# Substitutions in an antibody Fv against a bacterial cupin domain-containing protein

Target sequence: MTGDRFDRVNINDAVRSPTCAHGGFGTIEFARLLDHDDVDGECNFVDLAVVPPGASIGRHRHGPDEEEYYLVLDGSGTMRRDGVEFRVRAGDLIRNAPRGEHALDNDGDTPIRLFVFEVRVTPAAAAQ

Starting Fv, numbered sequentially along each chain: VH: QVQLVQSGAEVKKPGSSVKVSCEASGVHIKYLIISWVRQAPGQGLEWMGGIVFYYGSANYAQKFQGRVTITADGLTSTVYMELSRLRSEDTAVYFCARLPRPLRILKKRRSIWGQGTMVTVSA VL: DIQMTQSPSSLSASVGDRVTITCRASQSISDYLNWYQQKPGKAPSLLIFSASILQSGVPSRFSGSGSGTDFTLTISSLQPEDFATYYCQQSYKLPYTFGQGTKVEIK

Predicted complex (target, then binder):
Amino acid sequence: MTGDRFDRVNINDAVRSPTCAHGGFGTIEFARLLDHDDVDGECNFVDLAVVPPGASIGRHRHGPDEEEYYLVLDGSGTMRRDGVEFRVRAGDLIRNAPRGEHALDNDGDTPIRLFVFEVRVTPAAAAQ
Amino acid sequence: QVQLVQSGAEVKKPGSSVKVSCEASGVHIKYLIISWVRQAPGQGLEWMGGIVFYYGSANYAQKFQGRVTITADGLTSTVYMELSRLRSEDTAVYFCARLPRPLRILKKRRSIWGQGTMVTVSA
Amino acid sequence: DIQMTQSPSSLSASVGDRVTITCRASQSISDYLNWYQQKPGKAPSLLIFSASILQSGVPSRFSGSGSGTDFTLTISSLQPEDFATYYCQQSYKLPYTFGQGTKVEIK
Repeated sequence: MTGDRFDRVNINDAVRSPTCAHGGFGTIEFARLLDHDDVDGECNFVDLAVVPPGASIGRHRHGPDEEEYYLVLDGSGTMRRDGVEFRVRAGDLIRNAPRGEHALDNDGDTPIRLFVFEVRVTPAAAAQ
Repeated sequence: QVQLVQSGAEVKKPGSSVKVSCEASGVHIKYLIISWVRQAPGQGLEWMGGIVFYYGSANYAQKFQGRVTITADGLTSTVYMELSRLRSEDTAVYFCARLPRPLRILKKRRSIWGQGTMVTVSA
Repeated sequence: DIQMTQSPSSLSASVGDRVTITCRASQSISDYLNWYQQKPGKAPSLLIFSASILQSGVPSRFSGSGSGTDFTLTISSLQPEDFATYYCQQSYKLPYTFGQGTKVEIK
């Protein structure tokens, strides 16, 4: 096994698949870079998502043990999180808290490139 | 350990539908991408489609578009594949599987397959 | 769809022989190619991913090579337990597709 041959990958080379995300508008393209079974830690998954103009990641709610982060790599759009609407742009790191609800619309004219990862919340935090 | 356990064998008449279940244990399906792959007797493997639970949507091979529906139930950690308007050539073993991801950044890779479900379509 | 063509469809070989199976993609798939072994009555098991990377626990007599459109699986010294059918599979884009399989029989 050459397990350390590629401890690095350029996510721009990841093969993407079309999907309709959480009942949103249009289709996005995503790559599951890592899933839960691929990691040794408390990470549920790591994804690259590309949201074309006019497409969206639809409104959805996380479980009590799910803490998700969006890092906007490129593009801009409008995010709604727990009833609050705000603009997002490249460089923004956004926490989607456990039990929280959010959506992301690309109301611009260029793709949004989004790095997404979700971690498991410890049982003590989930009990709150 | 992650395991995929499928429902039992089925015998169906032409024109009917079949719905095969695939229950995940050791990890919840919300963190997986699950594919369905079939194999007719003496034949090769054929990818039918897959579901990305996290995004709530499925993709299908063109050959099966309009006849196959893949869904999931988060409460039971179970994926379903339904194939409609069955014909004798749909007789096959149907596997659910977590296939290796195309990304090369990993110390380990696994494909995880259910045990297979034989579906026989006969008059 | 990306077509995957394996050669040969079947072969017979003696224990200790070197066996080579080829797989050709209808378009470049870089190194996004997996090899599976399937024994009768069982689900496939992963041997090689990313064209050349050996899955943990797979004997070192198995190896893979190639990129782009042409790939090979090699068994350097065939063993009795290697009687099986072997499939290549591209993971470059949906729909994922498999080669038609190569059945390896031991003389």

All structures and effects on binding described here come from computational prediction, not laboratory measurement.

## Step 1: heavy-chain L32N and R109A

Heavy-chain L32, in CDR-H1, grazes target R32 and D35, while R109, in CDR-H3, makes no lasting contact. The pair is expected to enhance affinity and is carried forward. N32 hydrogen-bonds to target D37, and A109 stays unengaged. An amide may suit this acidic patch better than leucine, although neither substitution is tested alone.

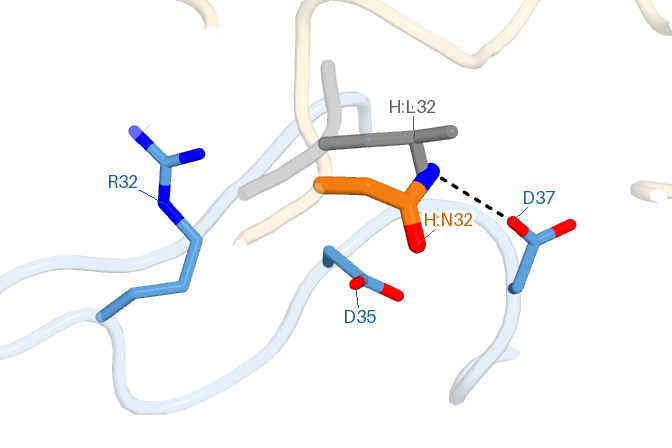
Heavy-chain L32N near target R32, D35 and D37, with the old side chain gray, the new one orange and target residues blue. Dashes in these pictures mark polar contacts in a single prediction; a bond that most other predictions lack is treated as absent in the text.

## Step 2: heavy-chain V52M and Y55T

In CDR-H2, V52 rests on target F30, and Y55 lies against target T19, A21, H22 and F30. The variant is predicted to bind more weakly than the incumbent, the best design so far. M52 reaches target F30 and R32, but T55 only brushes T19 and C20, probably being too small to replace the ring.

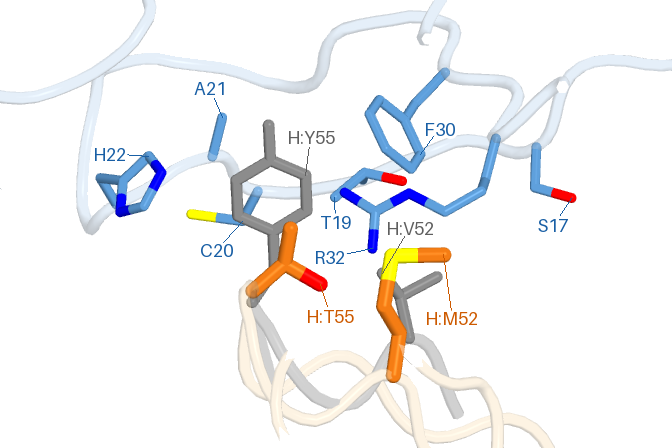
Heavy-chain V52M and Y55T with target T19, A21, H22, F30 and R32.

## Step 3: heavy-chain G56D

G56, in CDR-H2, has no stable contact with the target. Aspartate is predicted to be advantageous and joins the incumbent. It makes no stable contact either, though heavy-chain N32 gains a hydrogen bond to target D35. Any benefit is presumably indirect.

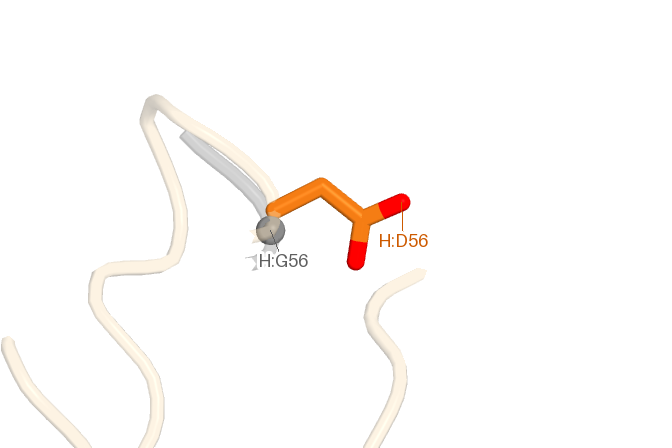
Heavy-chain G56D, with no target residue close enough to draw.

## Step 4: heavy-chain I105Y and K107T

In CDR-H3, I105 contacts target D7, R8 and V9, and K107 forms a salt bridge with target D7. The result is a predicted loss. Y105 lies against target R5 and R8, while T107 scarcely reaches D7. Losing the charge pair may contribute.

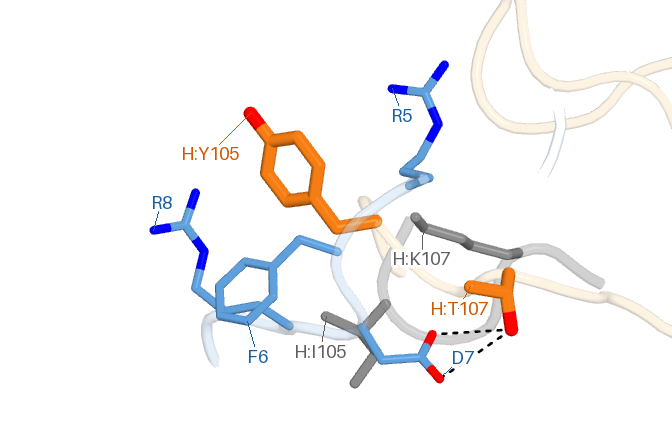
Heavy-chain I105Y and K107T near target R5, F6, D7 and R8, with the old binder overlaid on the new pose.

## Step 5: heavy-chain H28Y and Y55N

H28, in CDR-H1, packs against and hydrogen-bonds to target H36, while Y55 covers target T19, A21, H22 and F30. These substitutions are expected to reduce affinity sharply. Y28 still touches target H36 and bonds to R120, but N55 merely skims the tyrosine's site. Lost aromatic packing is again a plausible cause.

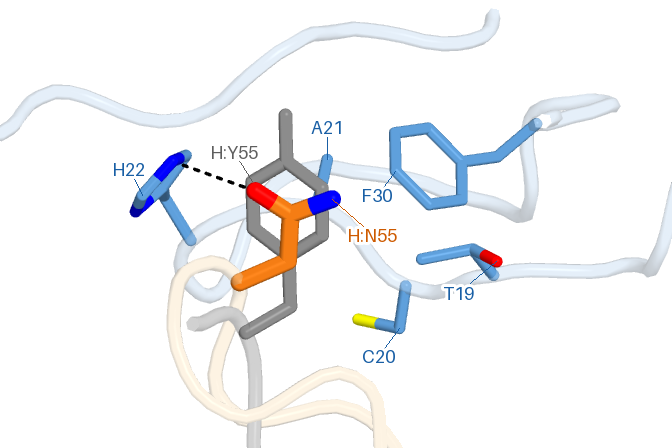
Heavy-chain Y55N with target T19, C20, A21, H22 and F30.

## Step 6: heavy-chain Y54H and I105Y

Y54, in CDR-H2, leans on target H22, and I105 on target D7, R8 and V9. Weaker binding is predicted. H54 contacts target F45 and hydrogen-bonds to H22 and E68; Y105 contacts target R8 and V9 and bonds to the L33 backbone. These contacts do not explain the decline, though CDR-H1 loses some of its own, including the bond from N32 to target D35.

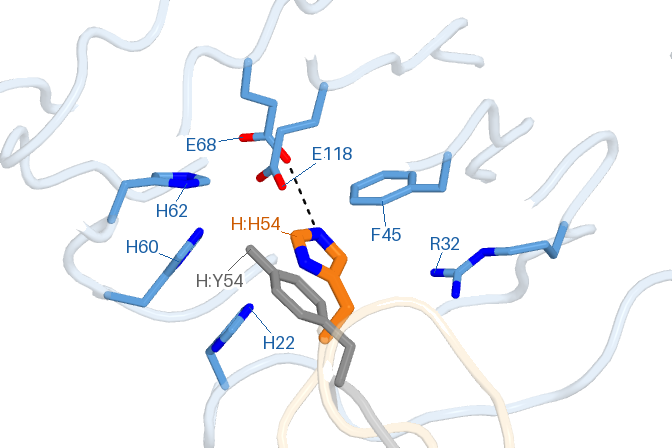
Heavy-chain Y54H among target H22, F45, H60, H62 and E68.

## Step 7: heavy-chain L103Q and I105Y

In CDR-H3, L103 touches target V9, as does I105, which also meets D7 and R8. This variant is predicted to bind more tightly and becomes the incumbent. Q103 makes no lasting contact, whereas Y105 settles against target F6, D7, V9 and L33 and hydrogen-bonds to the D7 and L33 backbones. Elsewhere, heavy-chain Y54 bonds to target H22 and E68, while N32 loses its bonds to D35 and D37. Since I105Y also appears in two predicted losses, its value seems to depend on context; removing the nearby leucine may let the ring settle.

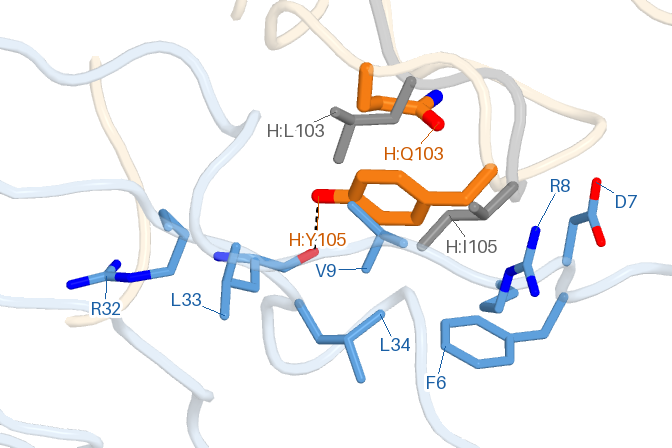
Heavy-chain L103Q and I105Y near target F6, D7, V9 and L33, with the old binder overlaid on the new pose.

## Step 8: heavy-chain P102L and Y105S

P102, in CDR-H3, rests on target V15, and Y105 occupies its site by target F6, V9 and L33. A large predicted loss follows, and the pose shifts. L102 meets target V9 instead, and S105 hardly engages. Both the ring's packing and proline's restraint on the loop may matter.

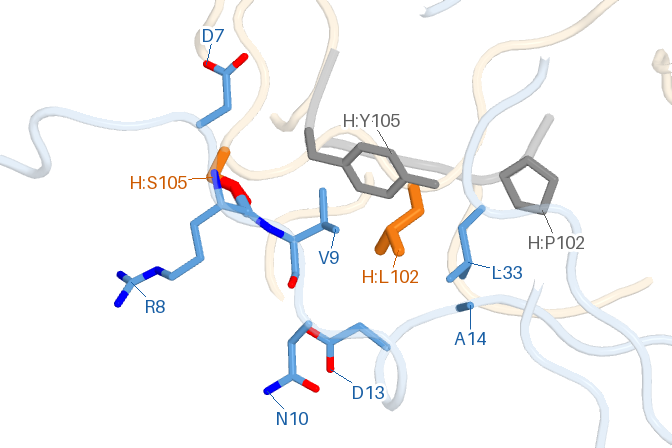
Heavy-chain P102L and Y105S near target D7, R8, V9 and L33.

## Step 9: heavy-chain Y31R and Y55L

Y31, in CDR-H1, contacts target N44 and F45 and hydrogen-bonds to R32, N44 and E66. Y55 spans target T19, A21, I28 and F30 and bonds to H22 and D47. Replacing both is predicted to be damaging. R31 gains a salt bridge with target D65 but gives up F45 and E66, while L55 loses I28 and D47. The new charge pair apparently cannot compensate.

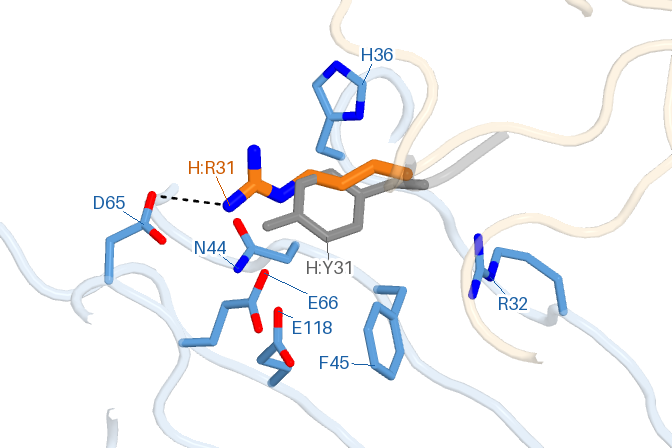
Heavy-chain Y31R with target N44, F45, D65 and E66.

## Step 10: heavy-chain R101I

R101, in CDR-H3, forms salt bridges with target D35 and D38 and hydrogen-bonds to the R32 and L33 backbones. Isoleucine is expected to reduce affinity. It packs against target R32, L34 and D35 but forms none of those polar bonds, suggesting that this acidic site favors a positive hydrogen-bond donor.

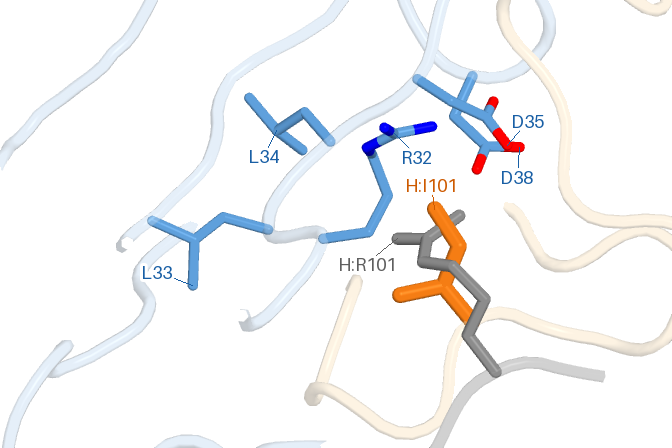
Heavy-chain R101I with target R32, L33, L34, D35 and D38.

## Step 11: heavy-chain Y54H and R101I

Y54 contacts target F45 and hydrogen-bonds to H22 and E68, while R101 pairs with target D35 and D38. The combination is predicted to bind more weakly. H54 preserves the tyrosine's contacts, and I101 again lacks the salt bridges. Given step 10, R101I could account for the decline.

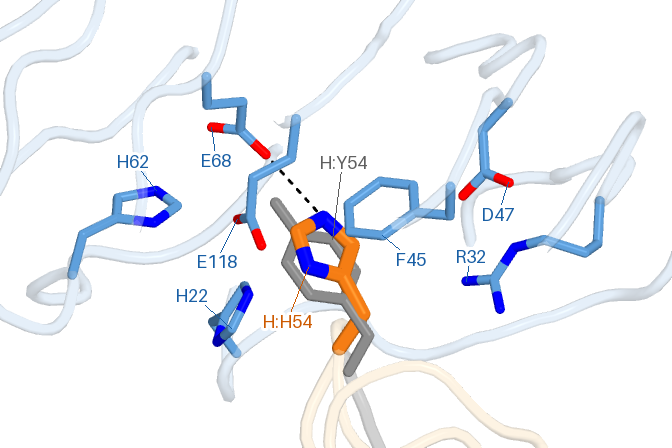
Heavy-chain Y54H with target H22, F45 and E68.

## Step 12: heavy-chain Y54R and K107R

Y54 engages target H22, F45 and E68, while K107 now just brushes target R5. The pair is predicted to be tolerated, with about the same affinity, so the incumbent stands. R54 keeps target H22 and F45, bonds to H62 and forms salt bridges with E68 and E118; R107 touches target D4. The cost of stripping water from the charges may offset these additions.

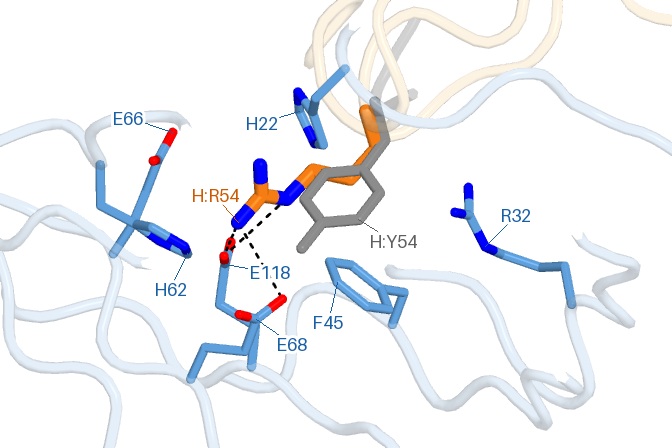
Heavy-chain Y54R with target H22, F45, H62, E68 and E118.

## Step 13: heavy-chain R101D and Y105E

R101 pairs with target D35 and D38, and Y105 lies against target F6, D7, V9 and L33. These substitutions are predicted to be severely damaging. D101 places negative charge beside both aspartates, and E105 only grazes target R5 and R8. Repulsion and lost packing probably combine.

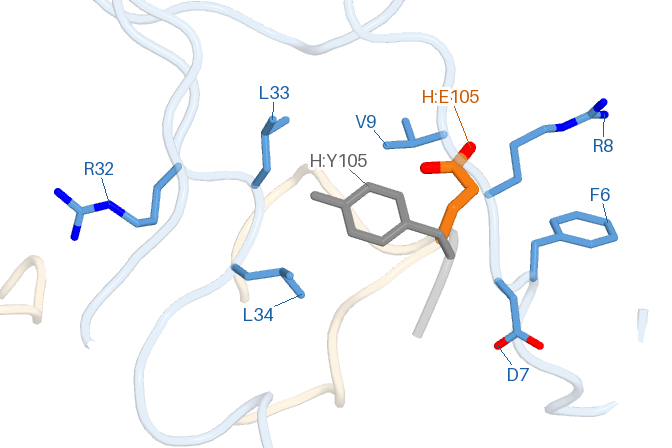
Heavy-chain Y105E near target F6, D7, R8, V9 and L33.

## Step 14: heavy-chain P102Y and Y105I

P102 touches target V15, while Y105 packs by target F6 and bonds to the D7 and L33 backbones. Affinity is expected to fall. Y102 meets target V9, and I105 contacts target D7, R8, V9 and L34 without those bonds. The missing bonds or the loss of proline could be responsible.

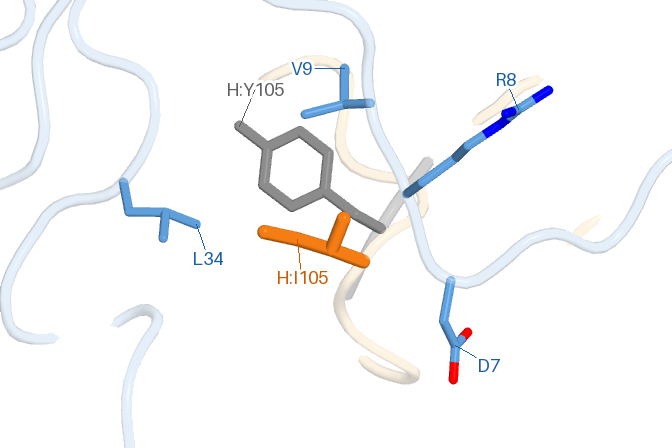
Heavy-chain Y105I near target D7, R8, V9 and L34, with the old binder overlaid on the new pose.

## Step 15: heavy-chain Y55L and light-chain Y32L

Heavy-chain Y55 covers target T19, A21, I28 and F30 and bonds to H22 and D47; light-chain Y32, in CDR-L1, rests on target V15. The outcome is a predicted loss. Heavy-chain L55 retains much of the packing but misses target I28 and D47, and light-chain L32 scarcely reaches V15. Leucine seems to lack the necessary reach at one or both sites.

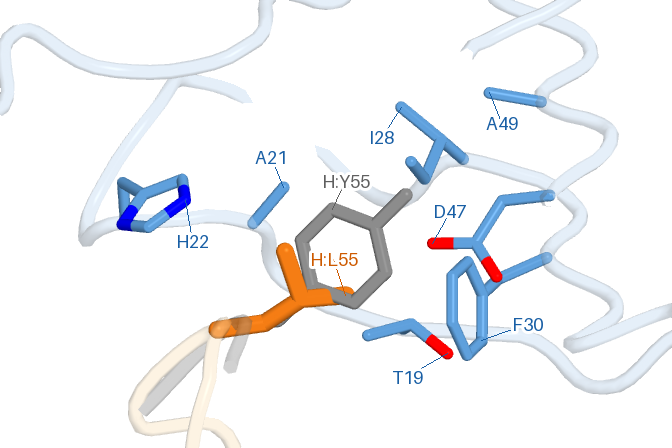
Heavy-chain Y55L with target T19, A21, H22, I28, F30 and D47.

## Final design

The best design, from step 7, carries heavy-chain L32N, G56D, L103Q, I105Y and R109A. It is predicted to bind much more tightly than the starting Fv, with a confidently modelled interface.

Final Fv: VH: QVQLVQSGAEVKKPGSSVKVSCEASGVHIKYNIISWVRQAPGQGLEWMGGIVFYYDSANYAQKFQGRVTITADGLTSTVYMELSRLRSEDTAVYFCARLPRPQRYLKKARSIWGQGTMVTVSA VL: DIQMTQSPSSLSASVGDRVTITCRASQSISDYLNWYQQKPGKAPSLLIFSASILQSGVPSRFSGSGSGTDFTLTISSLQPEDFATYYCQQSYKLPYTFGQGTKVEIK

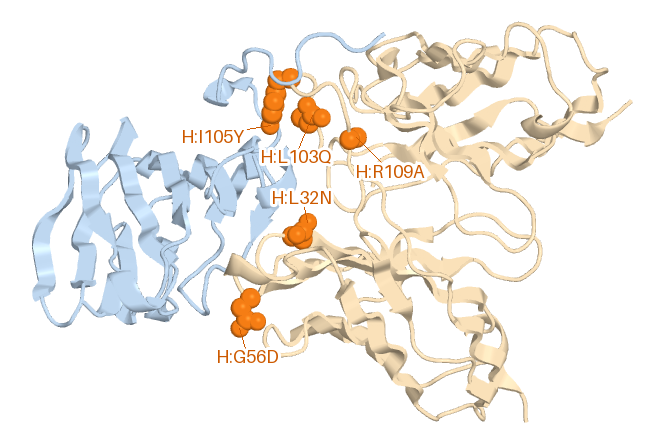
The final complex, with the target pale blue, the binder pale orange and side chains that differ from the start as orange spheres.

## What the predictions favor

The heavy chain carries most of the interface. Against acidic target D35, D37 and D38, the predictions favor arginine at heavy-chain 101, supported by the untested R98 and R110. They favor tyrosine at heavy-chain 55, where the ring covers target I28 and F30 and the hydroxyl can reach D47, and, alongside Q103, at heavy-chain 105, against target F6, V9 and L33.

Heavy-chain Y31, by target N44, F45 and E66, is worth keeping, as are heavy-chain P102 and light-chain Y32 against target V15, although each is replaced only in combination. Heavy-chain 54 appears more flexible, with tyrosine, histidine and arginine all reaching target F45 and E68.

The predictions argue against hydrophobic or acidic residues at heavy-chain 101, and against giving up the rings at heavy-chain 55 and 105, especially for short polar or acidic side chains.